Substitutions in a minibinder against a phage tail protein

The target was a phage tail protein from the Terrabacteria group.

Target sequence: MVEGENKMHILYYDENFLYAGEDFIETDELPPQSTLTIPDPSIILPKYNPEKDEWFESATEEYKDSVKPGIPEPSDMEIMKQQLADLTFQLMMGGFV

Starting binder sequence: SPRKLFRFRDPEHRRLVRRFIRRYGAEEFARRFGEVEVDDDTIYVYAPPGESFIDILEYLEQQ

This is the structural model for those sequences.
Amino acid sequence: MVEGENKMHILYYDENFLYAGEDFIETDELPPQSTLTIPDPSIILPKYNPEKDEWFESATEEYKDSVKPGIPEPSDMEIMKQQLADLTFQLMMGGFV
Amino acid sequence: SPRKLFRFRDPEHRRLVRRFIRRYGAEEFARRFGEVEVDDDTIYVYAPPGESFIDILEYLEQQ
């Protein structure tokens, strides 16, 4: 399937030229708002330059800091906070001896 | 890092994904390759930033 087939690895960009997904399909023509150029894996937030047919880094330092690995999901943190609040409420209202 | 979005639209590629899911389960597919959504005839996979579309397809063909 991927060995010598006539399928093309197509990358899409949105109206702001930001990465918007990929296809690997058989086609005779490049679809609108797409390129065959693969962004460098090191780019965090790929943005397409149509004049150069290149992807470049568009992430700010603030954005890069906000996506640090190993941070718990916000829902996990919110669940733990709710459980603690529920326990505290029960001790104050119902479990008092 | 933002997730990659792979759109499995080719009929043969969709067959490989469905075969894996039938054999190993959707939870195992998601653990290995990322969250899956299906809309119309497209299987969307939101993969980790280091993942490769071609590598996934080659892996699935060997299963």

All structures and effects on binding were computed rather than measured.

Round 1. R9L+E58D changed the binder's loop residue R9, which formed a salt bridge with target D23, and helical E58, which had no stable partner on the target. The variant was a poorer predicted binder than its parent sequence, the starting design. It could not be placed reliably on the target, possibly because leucine cannot pair with the charge of D23.

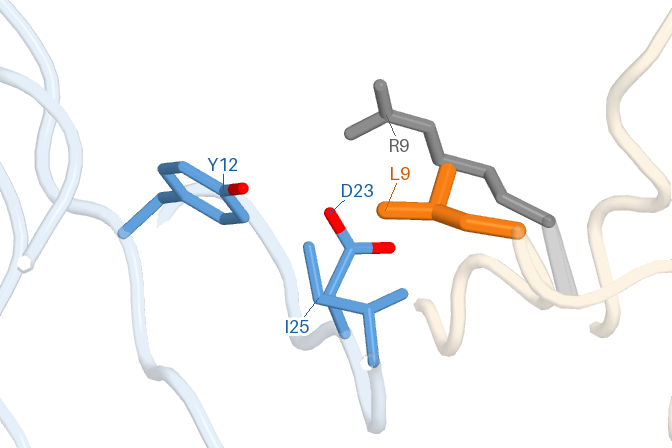
R9L is overlaid on the parent pose near target Y12, D23 and I25, with the old side chain gray, the new one orange and target residues blue. These views use one predicted model apiece and draw its polar contacts as dashes; a bond that most other predictions lack is treated as absent in the text.

Round 2. E12P+E58V replaced E12, which grazed target K7 from the first helix, and the non-contacting E58. The modelled interface deteriorated. No dependable binding geometry emerged; proline, lacking a backbone NH, may have disturbed the helix, although valine is also a weak helix former.

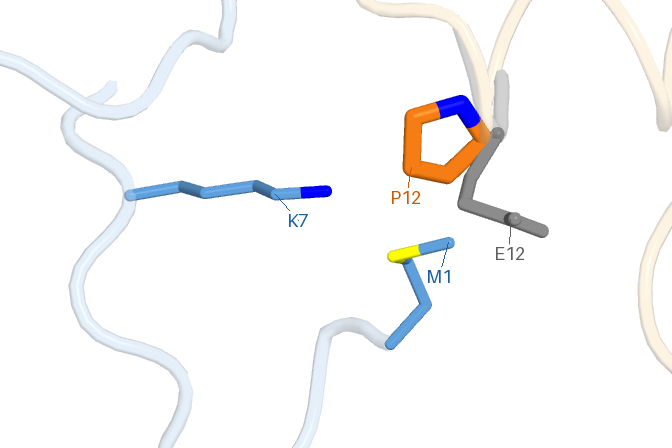
E12P is overlaid on the parent pose beside target M1 and K7.

Round 3. In L5N+E61L, the original L5 lay against target G21 and hydrogen-bonded through its backbone to target Y19 and E22, while E61 made no lasting contact. The pair was expected to hurt binding. The binder's placement became uncertain, perhaps because polar asparagine suits this close strand pairing less well than leucine.

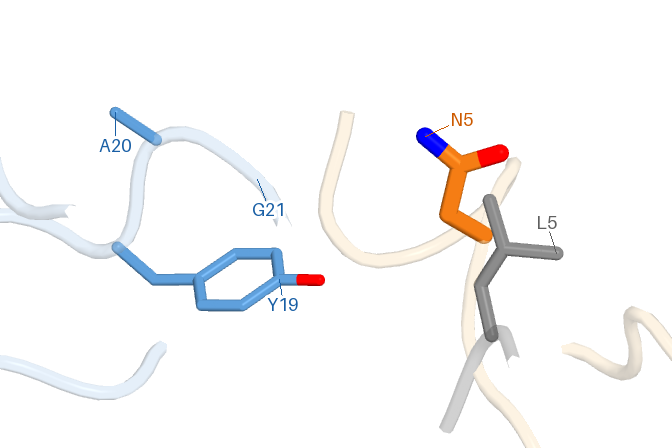
L5N is shown with target Y19, A20 and G21.

Round 4. D10L+I21L altered loop residue D10, salt-bridged to target K7, and helical I21, which had no regular target contact. A poorer predicted binder resulted, with no well-defined pose. Loss of the charge pair may have contributed in this background.

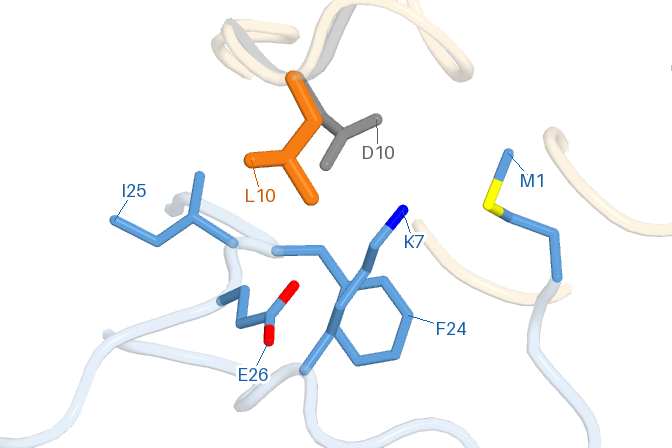
D10L is superimposed on the parent pose near target K7, F24 and I25.

Round 5. F6L+D10F exchanged F6, which rested on target E22 from the first strand, and D10, the partner of target K7. The modelled interface deteriorated, and new contacts could not be assigned. Either the missing ring at position 6 or the missing salt bridge could have been responsible.

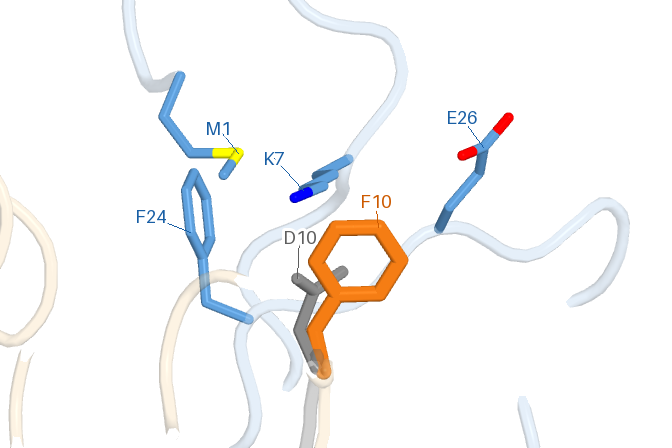
D10F is overlaid on the parent pose near target K7, F24 and E26.

Round 6. R9E reversed the charge of the residue paired with target D23. This substitution was expected to hurt, and it left the complex poorly defined. Glutamate would probably repel D23; together with round 1, the result suggested that position 9 benefits from a positive charge.

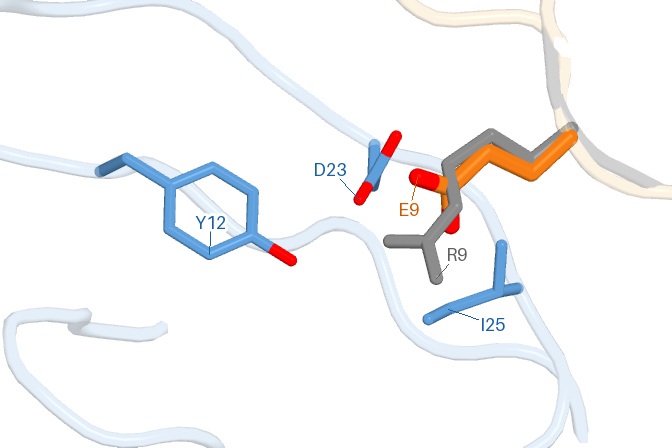
R9E is superimposed on the parent pose beside target Y12, D23 and I25.

Round 7. R3I+F6Y replaced loop residue R3, which brushed target Y19, and F6, which lay against target E22. The variant was a poorer predicted binder. Without a trustworthy pose, contacts could not explain the result or distinguish the lost charge from the added hydroxyl.

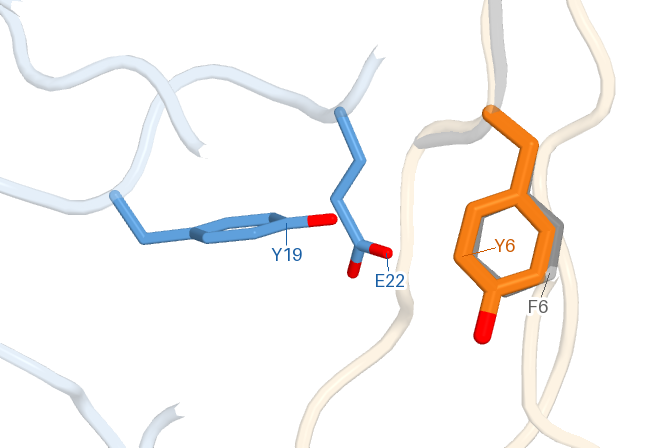
F6Y is overlaid on the parent pose with target Y19 and E22.

Round 8. R7E+E61Q changed the non-contacting E61 and strand residue R7, which hydrogen-bonded to the backbone of target A20 and E22 and leaned on target E22 and D23. The modelled interface deteriorated. No clear arrangement remained, plausibly because a carboxylate now faced an already acidic stretch.

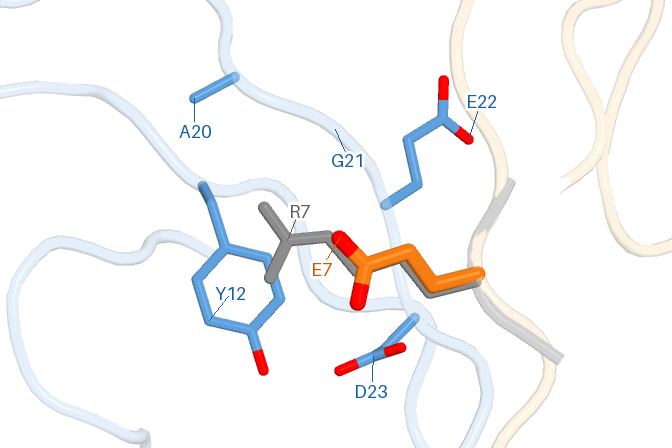
R7E is superimposed on the parent pose near target A20, E22 and D23.

Round 9. R7K+F53S altered the same strand arginine along with F53, whose ring reached from the third helix to target H9, E22, D23 and F24. The combination was expected to hurt binding, and gave no reliable pose. Lysine keeps the charge but offers fewer hydrogen bonds, and serine gives up a broad nonpolar surface; either could have mattered. The starting design was still the parent sequence.

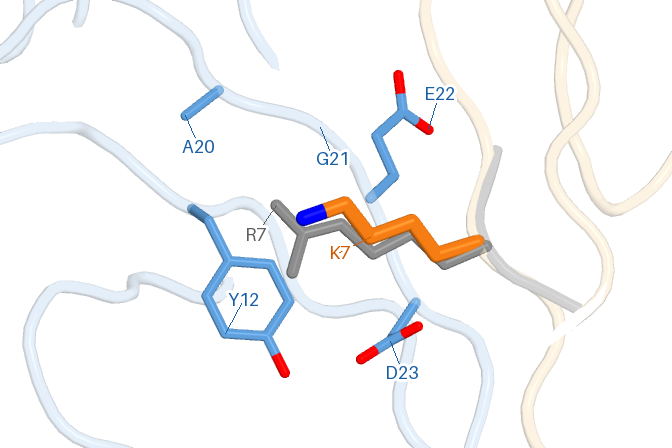
R7K is overlaid on the parent pose near target A20, E22 and D23.

Round 10. K4R replaced a first-strand lysine that only skimmed target Y19 and E22. The variant was a far better predicted binder and became the parent sequence. R4 lay against target Y19 and P41 and hydrogen-bonded to the backbone of target D40, P41 and I43. Binder P2 also gained contact with target V67, binder P49 met target I44, and binder G50 formed a backbone hydrogen bond with target P41. Arginine's broad guanidinium group can serve several carbonyls at once, which probably anchored this target loop.

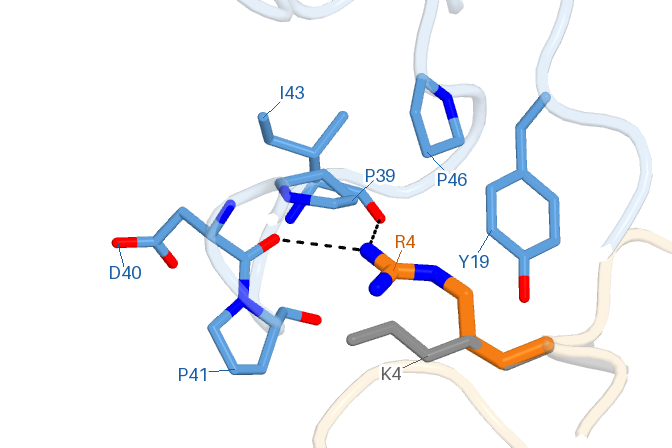
K4R is shown near target Y19, D40, P41 and I43, with the old binder overlaid on the new pose.

Round 11. A26Y enlarged a second-helix alanine that sat against target T88. The modelled interface deteriorated. Y26 found no stable partner, and binder R4 lost its packing against target P41. The ring was probably too bulky for a site where the two helices approached closely.

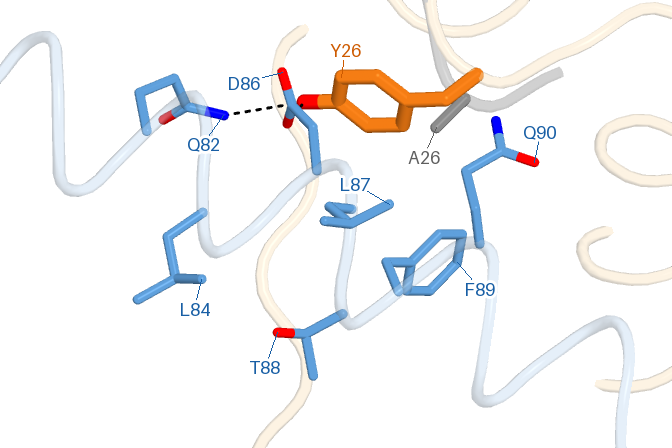
A26Y is shown with target L84, L87 and T88.

Round 12. A26Y+F53Y combined that substitution opposite target T88 with one at F53, which contacted target H9, E22, D23 and F24. This was a far poorer predicted binder. Y26 again lacked a partner, and Y53 retained only target F24. Binder I54 and L57 lost target H9 and F24, respectively, although binder R7 regained packing with target E22. Comparison with round 11 suggested that the hydroxyl at position 53 added its own penalty, perhaps by displacing the third helix.

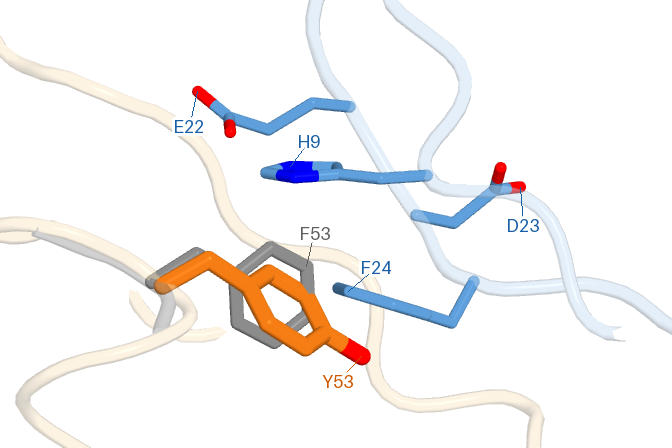
F53Y is shown with target H9, E22, D23 and F24, with the old binder overlaid on the new pose.

Round 13. R4L+I43R exchanged R4, which engaged target Y19, D40, P41 and I43, and the binder's own I43, a strand residue touching target L91. The modelled interface deteriorated sharply, leaving no credible placement. Leucine cannot reproduce arginine's side-chain hydrogen bonds, and a charge is ill suited to L91, so both may have contributed.

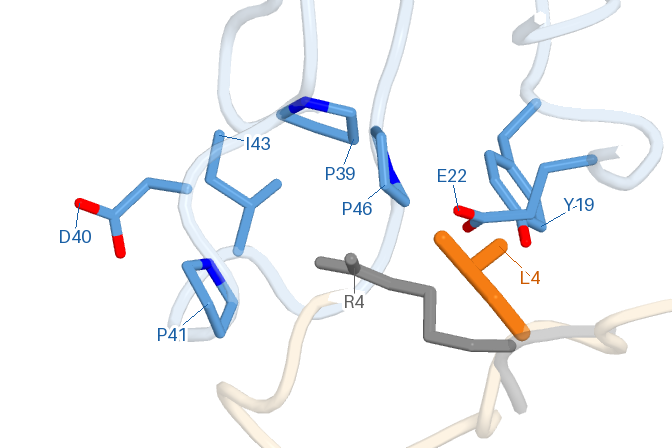
R4L is superimposed on the parent pose near target Y19, D40, P41 and I43.

Round 14. D10W+V36L replaced D10, still paired with target K7, and second-strand V36, which rested on target L87. The pair was expected to help binding and was carried forward. W10 spread across target E5, K7, I25 and E26, whereas L36 only grazed target L84 and L87. Binder R7 lost its packing with target D23, as did binder I54 with target F24. Wider contact at position 10 may have outweighed the lost salt bridge. Nonpolar residues there had fared worse in rounds 4 and 5, but with different accompanying substitutions and without R4.

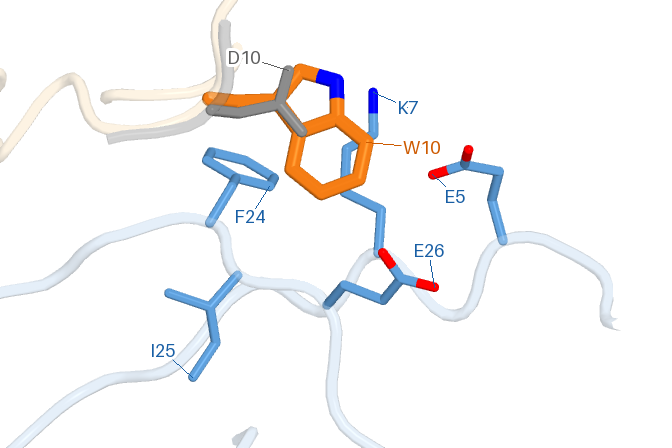
D10W is shown with target E5, K7, F24, I25 and E26.

Round 15. W10L+E51I changed the tryptophan covering target E5, K7, I25 and E26, and loop residue E51, which brushed target P41. The modelled interface improved, making this the parent sequence. L10 settled against target K7, F24 and I25, while I51 remained marginal to target P41. Binder E12 formed a salt bridge with target K7 and binder R7 met target G21, though binder R18 lost target G95. The smaller leucine may have let E12 take over the former role of D10, but neither substitution was tested alone.

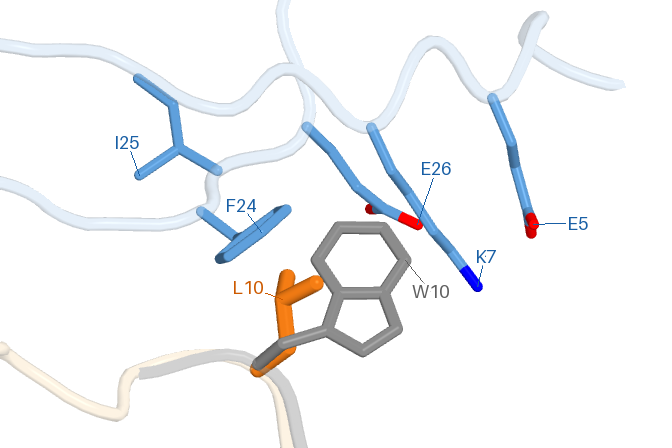
W10L is shown among target E5, K7, F24, I25 and E26.

Round 16. V38Y+I54Q altered strand residue V38, in contact with target L91, and helical I54, in contact with target H9. Predicted binding was essentially unchanged, and the parent sequence was kept. Y38 reached target L87, Q90 and F96, while Q54 only skimmed target F24. Binder R18 and L36 gained packing with target V97 and L87, respectively. Gains and losses may have cancelled.

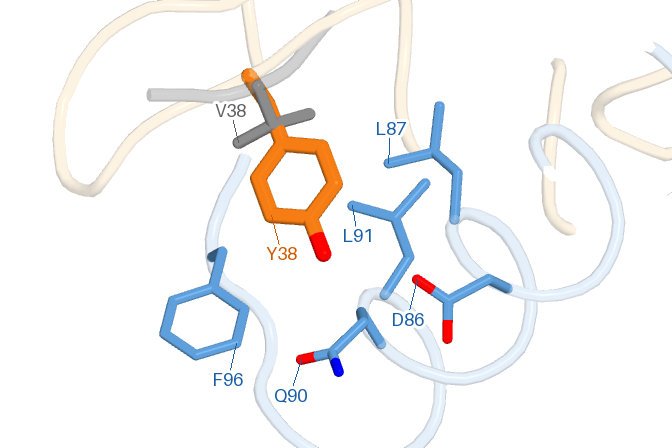
V38Y is shown with target L87, Q90, L91 and F96.

Round 17. I21F+L36I replaced I21, now lying against target M92, and L36, at the fringe of target L87. The modelled interface held roughly level, so neither substitution was retained. F21 contacted target L91 instead, and I36 sat more firmly on target L87. This nonpolar helix face appeared to accept alternative hydrophobic shapes.

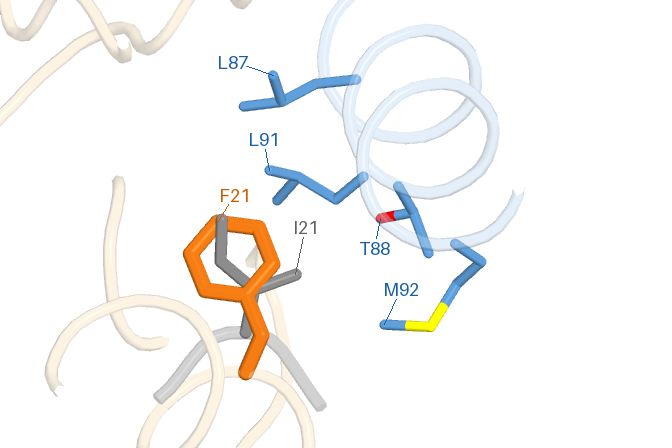
I21F is shown beside target L87, T88, L91 and M92.

The best design came from round 15 and carried K4R+D10L+V36L+E51I. It was a far better predicted binder than the starting design, with a confidently modelled interface.

Final binder sequence: SPRRLFRFRLPEHRRLVRRFIRRYGAEEFARRFGELEVDDDTIYVYAPPGISFIDILEYLEQQ

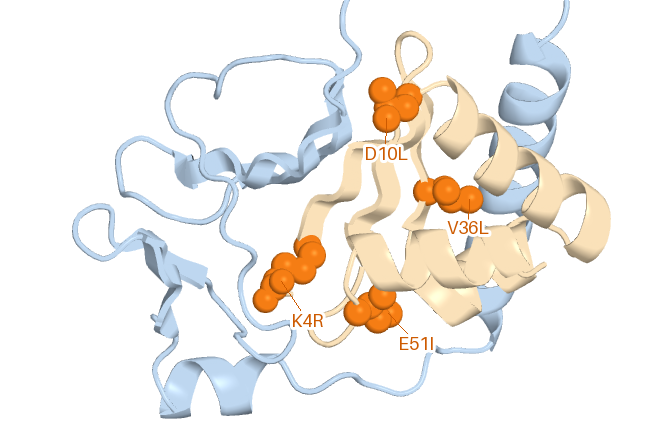
The final complex is shown with the target pale blue, the binder pale orange and side chains differing from the start as orange spheres.

The predictions most clearly favored arginine at binder position 4, hydrogen-bonding to the backbone of the target loop around D40 and I43. Beside it, they favored retaining binder L5, F6 and R7 along the target strand at G21 and E22, and a positive residue at position 9 opposite target D23. With R4 present, the preferred design set leucine at position 10 against target F24 and I25, with glutamate at position 12 pairing with target K7. Binder F53, I54 and L57 supplied nonpolar cover around target H9 and F24, while hydrophobic residues at positions 21, 38 and 43 and a small one at 26 suited the target helix bearing L84, L91 and M92.

The predictions disfavored an acid at binder position 9 and tyrosine at 26 or, probably, 53. On the weaker evidence of paired substitutions, they also argued against leucine at 4, asparagine at 5, an acid at 7, proline at 12, arginine at 43 and serine at 53.